# Design review: a minibinder against bacterial dihydroorotate dehydrogenase

The binder covers a largely helical surface of bacterial dihydroorotate dehydrogenase. One target helix runs through the site, nonpolar at one end and polar and charged toward the other, with a second helix and several loops at the margins.

Target sequence: MSKEKYCLVYITTKDKDEAKKIGFELVSNRLAAGVNIIDKLESIYWWEGKVQNGSEALLIAKTKESIVPALIEKVKSLHSYEVPCVVSLPINEGSHDFLKWIDNEVN

Starting binder, 89 residues: SKRLIRWAEGLIARIEVAIEKANVKNARIARVMLEALETQLEKLKKEVKEAGDDSKELKKLIKRIEKLIKKFKKLVKKYEAEAAALAAQ

In silico complex, binder last:
Amino acid sequence: MSKEKYCLVYITTKDKDEAKKIGFELVSNRLAAGVNIIDKLESIYWWEGKVQNGSEALLIAKTKESIVPALIEKVKSLHSYEVPCVVSLPINEGSHDFLKWIDNEVN
Amino acid sequence: SKRLIRWAEGLIARIEVAIEKANVKNARIARVMLEALETQLEKLKKEVKEAGDDSKELKKLIKRIEKLIKKFKKLVKKYEAEAAALAAQ
């Protein structure tokens, strides 16, 4: 059988309330084993031909690679942005018990 | 508008991939995917209504999305029943 691959999913949201709403839905639907939320994220980015400056929140999900497509669709269904930042970052190595926890919670 | 057409076309492509990848082993995840895609269709339809977009192309794309969602829903129900039958053994 193929070895399971784990990842973090990096998600920016309008504010902490949106991050909490999305994070709760991801965990309660078993799309993520857990999430971290960081409020007061400063953003500088290109949008519609201009450099924009804003305040956002960061949501980081812990999950398996096989679940990411469903996780992305769920985030898109809940997200206020037309083009939300939802990207996966592979976990190349991790502590055994931590990765096993991900397996147990998102099967 | 071009934005709404691109949104609709993207949704079609993602539903088609979801249908292709669904199976008895991932029926739970396929159900979550289906519900998320249904919500995205409703968001698209709301945006089309608010924009007042009467484009024939957009109406055709939305009808196609509705047909794909219906197909996906039937497929998910089938795999859920099969998964439940296997769990009962």

The binder's second helix supplies most of the interface, from Arg28 to Lys43, while its first helix adds salt bridges from Arg3 and Arg14. Each variant is made from the baseline, the best design so far, and compared with it. All structures, and all gains, losses and neutral effects, are computed estimates rather than measurements.

## 1. R14P and R28V

With R14P and R28V, predicted affinity is far lower. In the baseline, binder Arg14 forms a salt bridge with target Glu73, and binder Arg28 hydrogen-bonds to the target backbone at Asn29, Arg30 and Asn107. The variant has no reliable placement. Neither new side chain can make those bonds, and proline may also distort the first helix.

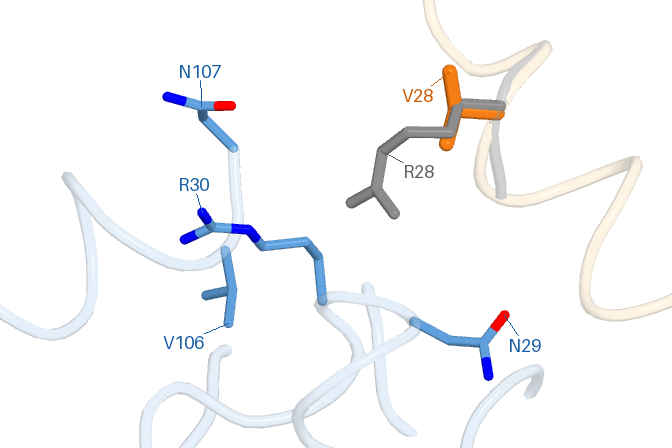
R28V, overlaid on the baseline pose near target Asn29, Arg30 and Asn107, with the old side chain gray, the new one orange and target residues blue. Throughout, dashed lines are the polar contacts of just the one model drawn; some don't hold up in repeat predictions, and the text doesn't count them.

## 2. I29K and K43L

The calculation strongly disfavors I29K with K43L. Binder Ile29 originally rests against target Ile67, and binder Lys43 hydrogen-bonds to the backbone of target Lys76 and His79. Adding charge at a nonpolar contact while removing a donor may explain why no dependable pose emerges.

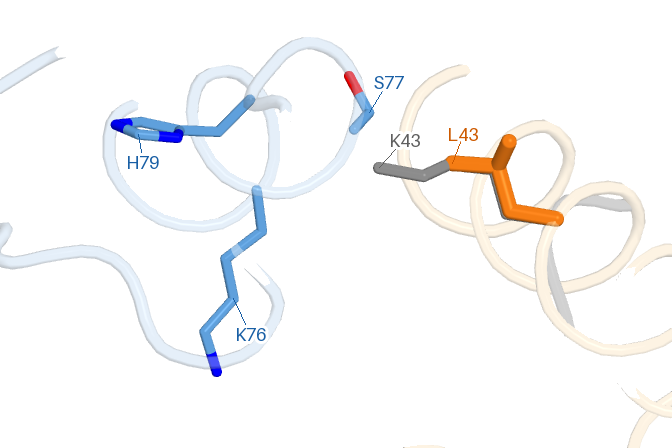
K43L, overlaid on the baseline pose beside target Lys76, Ser77 and His79.

## 3. M33H and K43H

Combining M33H and K43H gives much lower predicted affinity. Binder Met33 lies across target Pro69, Ala70 and Glu73 in the baseline. Histidine may fit that patch poorly and lack the reach of binder Lys43, but the variant's docking is too uncertain to tell.

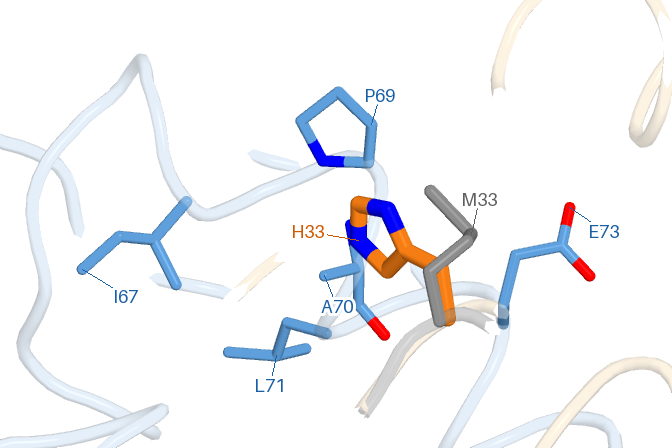
M33H, superposed on the baseline pose near target Pro69, Ala70 and Glu73.

## 4. M33S

M33S alone is disfavored by the calculation. The binder is no longer placed with confidence. Small, polar serine probably cannot replace methionine's packing over target Pro69, Ala70 and Glu73.

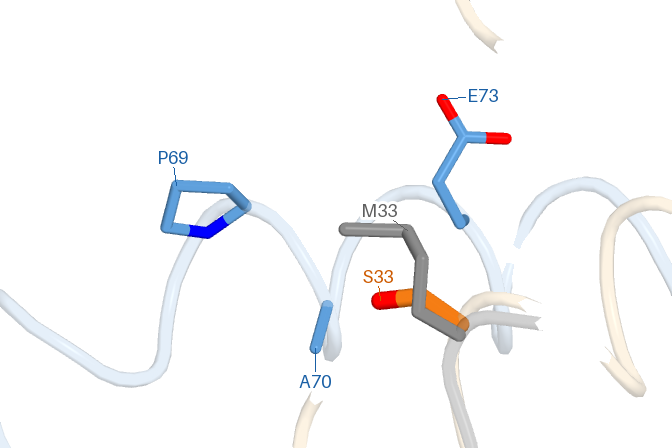
M33S with target Pro69, Ala70 and Glu73.

## 5. K43M

Predicted affinity is higher with K43M, which enters the baseline. Binder Lys43's hydrogen bonds to the backbone of target Lys76 and His79 give way to methionine packing against target Ser77. One possible reason is that methionine covers this edge of the site without the cost of stripping water from a charge.

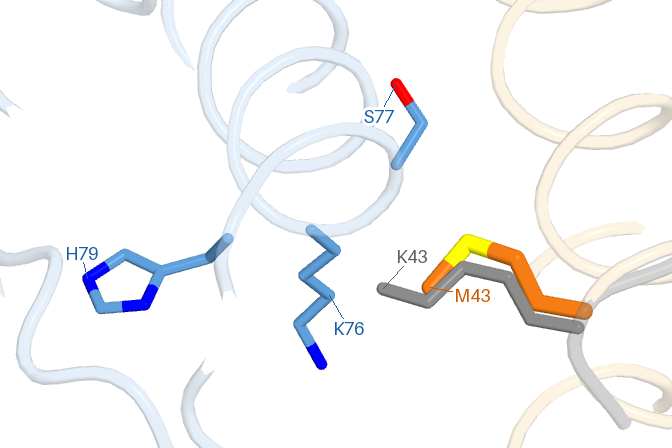
K43M with target Lys76, Ser77 and His79.

## 6. I29W and M33I

I29W with M33I is heavily disfavored by the calculation. The original side chains cover target Ile67, Pro69 and Ala70, whereas the variant finds no convincing pose. Both replacements are hydrophobic, so shape probably matters: tryptophan is bulky, and isoleucine branches close to the backbone.

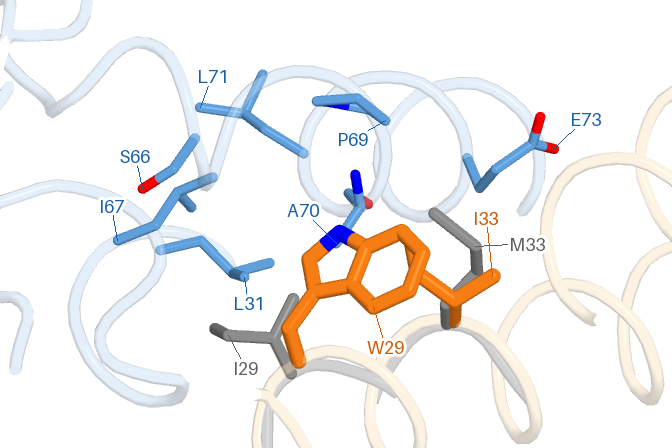
I29W and M33I, overlaid on the baseline pose near target Ile67, Pro69, Ala70 and Glu73.

## 7. R14E and R28S

R14E and R28S together leave predicted affinity far lower. Binder Arg14 lies against target Glu73 and Lys76, pairing with the former. Glutamate could repel Glu73, and serine is probably too short for binder Arg28's bonds to target Asn29 and Arg30, although no trustworthy pose confirms either idea.

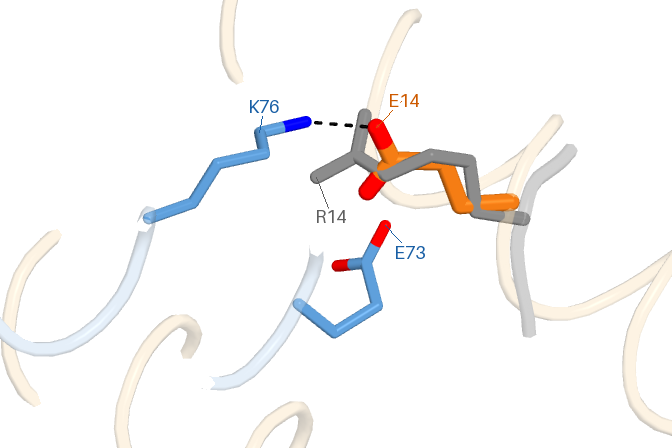
R14E with target Glu73 and Lys76.

## 8. R14N and L37H

For R14N with L37H, predicted affinity is much lower. Binder Arg14 and Leu37 converge on target Glu73 from different helices. The variant's placement is uncertain, plausibly because that glutamate loses both a charge partner and a nonpolar neighbor.

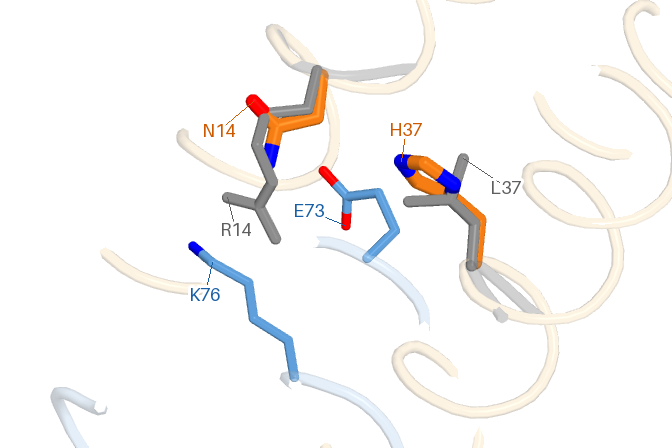
R14N and L37H, superposed on the baseline pose beside target Glu73 and Lys76.

## 9. R3M and Q40R

The pair R3M and Q40R is strongly disfavored by the calculation. Binder Arg3 forms a salt bridge with target Glu82. Binder Gln40 hydrogen-bonds to both the backbone and side chain of target Glu73 while touching Lys76 and Ser77. Methionine cannot keep the bridge and arginine may overfill glutamine's space, but the new contacts are unresolved.

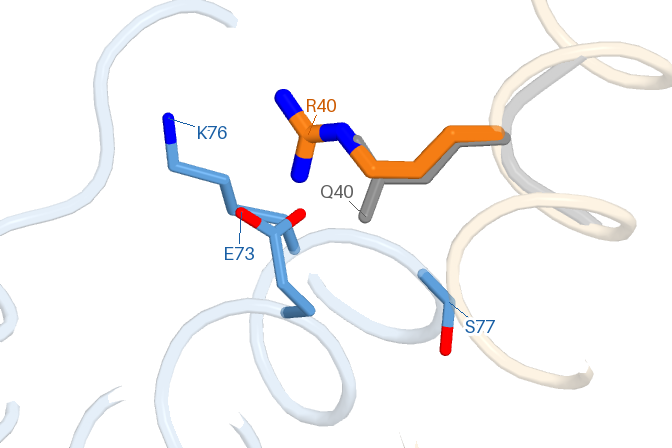
Q40R, overlaid on the baseline pose near target Glu73, Lys76 and Ser77.

## 10. R28H and A36R

Predicted affinity is far lower with R28H and A36R. Binder Ala36 sits against target Glu73 and Lys74, where arginine probably lacks room. Histidine may also fall short of the target backbone that binder Arg28 reaches. No reliable complex is modelled.

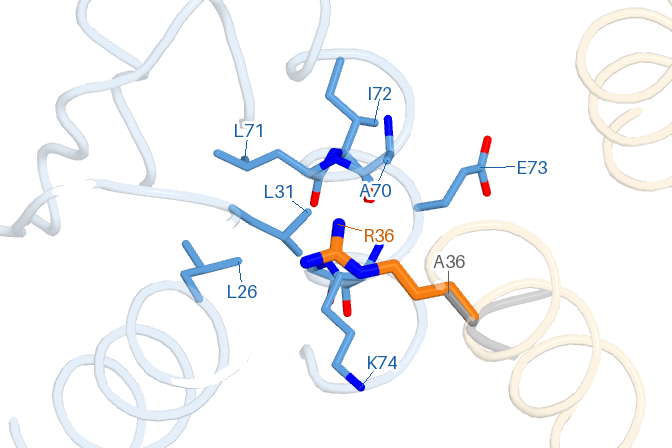
A36R, superposed on the baseline pose near target Leu31, Ala70, Glu73 and Lys74.

## 11. R14K

R14K gives lower predicted affinity. Lysine keeps the salt bridge and packing with target Glu73, but loses both the packing and the like-charge approach to target Lys76. Binder Arg28 gains a backbone hydrogen bond to target Val106. Charge alone thus seems insufficient at binder position 14, where arginine's broad tip may pack better.

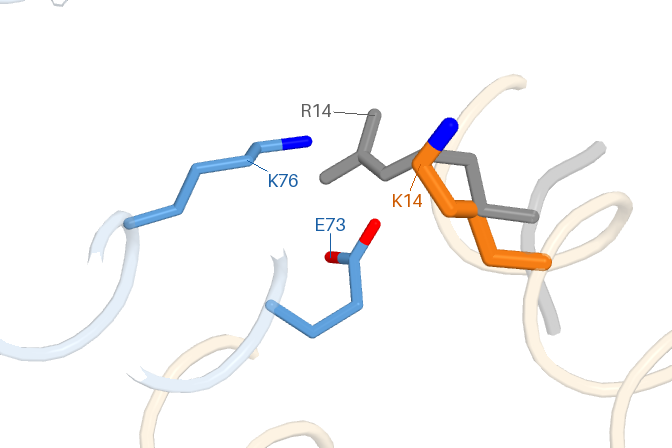
R14K with target Glu73 and Lys76.

## 12. R28T

On its own, R28T is strongly disfavored by the calculation. Threonine is probably too short to reach the backbone of target Asn29 and Arg30, and the binder's position becomes uncertain. Losing Arg28 could therefore account for much of the decline in variants 1, 7 and 10.

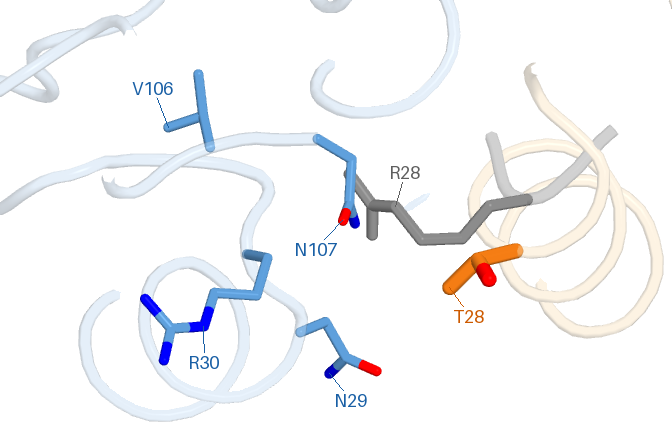
R28T with target Asn29, Arg30, Val106 and Asn107.

## 13. V32I and L37F

The calculation favors V32I with L37F, and both join Met43 in the baseline. Binder Ile32 still meets target Leu31, and binder Phe37 still meets target Glu73. The larger side chains may fill the interface better, though neither can be credited separately. Meanwhile, binder Met33 loses contact with target Glu73, and binder Ala36 with target Lys74.

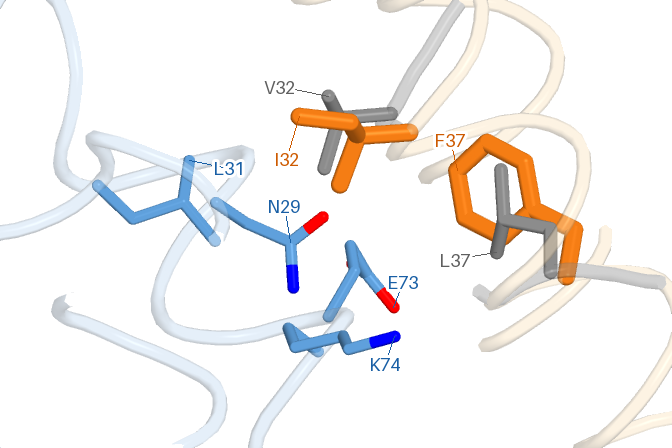
V32I and L37F with target Asn29, Leu31, Glu73 and Lys74.

## 14. F37W and Q40Y

F37W plus Q40Y makes predicted affinity much lower. Binder Trp37 keeps its packing and adds a hydrogen bond to target Glu73. Binder Tyr40, however, touches only target Lys76, giving up glutamine's bonds to Glu73 and its contact with Ser77. Binder Arg14 also stops packing against target Lys76. These losses likely outweigh the new bond.

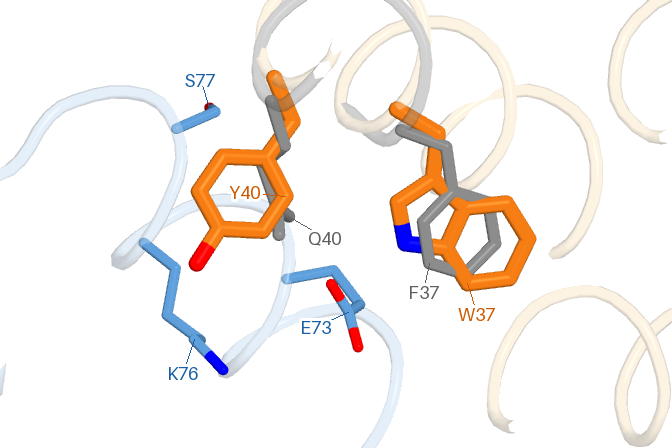
F37W and Q40Y with target Glu73, Lys76 and Ser77.

## 15. R28E

With R28E, predicted affinity is far lower. Arginine's bonds to the backbone of target Asn29 and Arg30 disappear, and glutamate only grazes target Asn107. A carboxylate cannot donate hydrogen bonds to backbone carbonyls, which probably explains the loss.

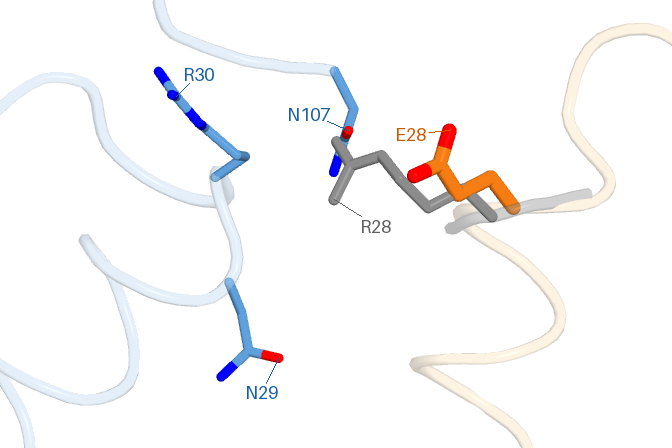
R28E with target Asn29, Arg30 and Asn107.

## 16. L11M and M43K

L11M with M43K leaves predicted affinity about the same, so the baseline stands. Binder position 11 has no persistent target contact with either side chain. Binder Lys43 trades packing against target Ser77 for its earlier backbone bonds to Lys76 and His79, suggesting that either arrangement is workable.

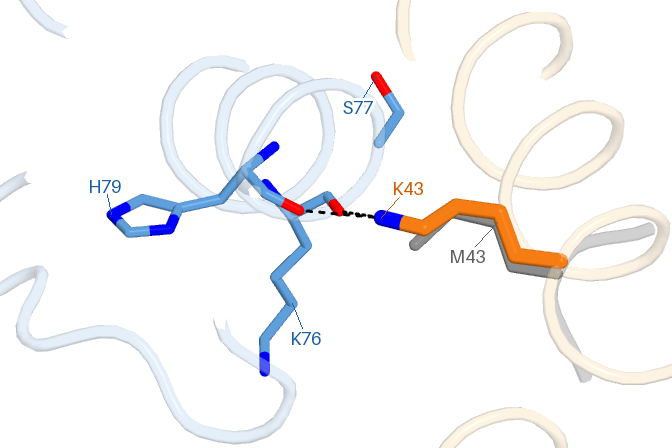
M43K with target Lys76, Ser77 and His79.

## 17. M43K and E47K

M43K with E47K gives higher predicted affinity, and both mutations are carried forward. Binder Lys43 again exchanges the target Ser77 contact for backbone bonds to Lys76 and His79. Binder position 47 makes no lasting target contact before or after, so contacts do not explain the difference from variant 16. A longer-range charge effect is possible.

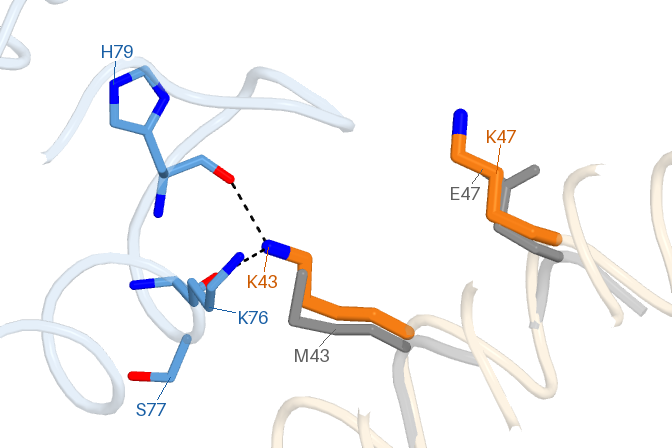
M43K and E47K with target Lys76, Ser77 and His79.

## 18. R28D

The calculation disfavors R28D. Binder Arg28, which in this baseline bonds only to the backbone of target Asn29, becomes an aspartate that just brushes target Asn107. Binder Ile29 gains packing against that same residue, apparently too little to offset the missing donor.

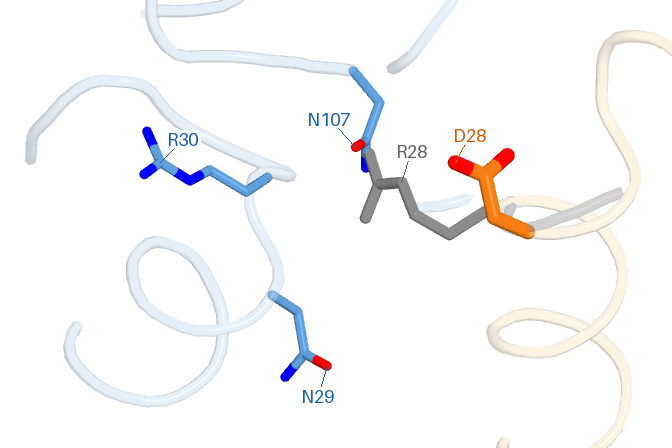
R28D with target Asn29, Arg30 and Asn107.

## 19. M33N

Predicted affinity is lower for M33N. Methionine covers target Pro69 and Ala70, whereas asparagine reaches only Ala70. As with serine, a shorter polar side chain seems a poor match for this nonpolar patch.

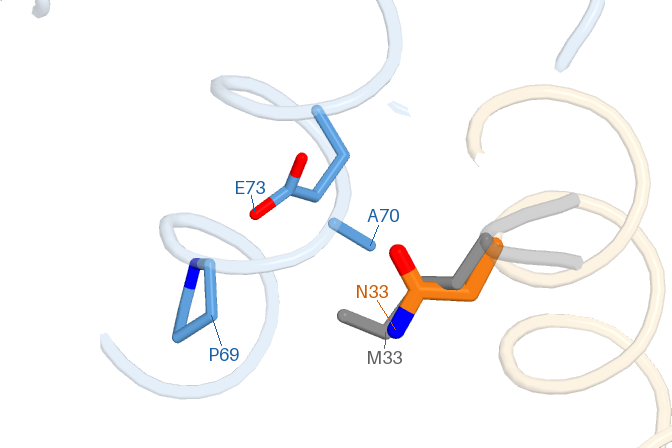
M33N with target Pro69, Ala70 and Glu73.

## The best design

Variant 17 ranks highest, with predicted affinity far above that of the start and a confidently modelled interface. It carries V32I, L37F and E47K, with position 43 back at its original lysine.

Final sequence: SKRLIRWAEGLIARIEVAIEKANVKNARIARIMLEAFETQLEKLKKKVKEAGDDSKELKKLIKRIEKLIKKFKKLVKKYEAEAAALAAQ

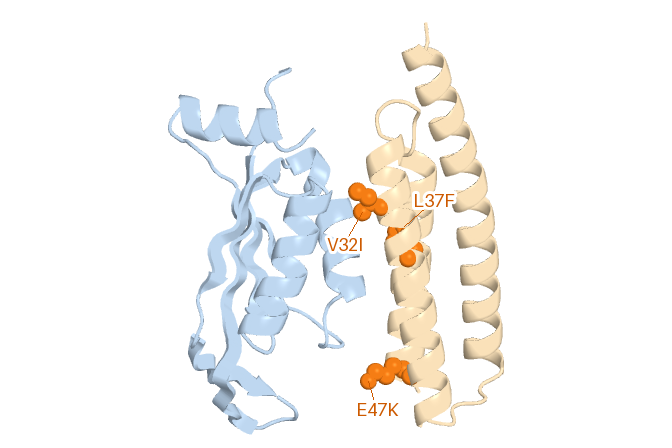
The final complex, with the target pale blue, the binder pale orange and side chains that differ from the start as orange spheres.

## What this target wants from a binder

The predictions favor surrounding target Glu73 with binder Arg14 for a salt bridge, Gln40 for hydrogen bonds, and small Ala36 and hydrophobic Phe37 for packing. Even lysine falls short at position 14. Larger residues at 36 and 40 look risky, though they are tested only alongside other mutations.

On the nonpolar side, the calculation prefers binder Met33 over target Pro69 and Ala70, and disfavors short polar replacements. Isoleucines at binder positions 29 and 32 cover target Ile67 and Leu31, respectively. Modest enlargement at 32 and 37 is favored as a pair.

At the margins, binder Arg3 pairs with target Glu82, which binder Trp7 also touches, though neither contribution is isolated. Binder position 43 accepts methionine or lysine, with lysine ranking best when accompanied by Lys47. Position 28 appears much stricter: the predictions favor arginine, a long donor that reaches the target backbone around Asn29, and argue against shorter or acidic side chains there.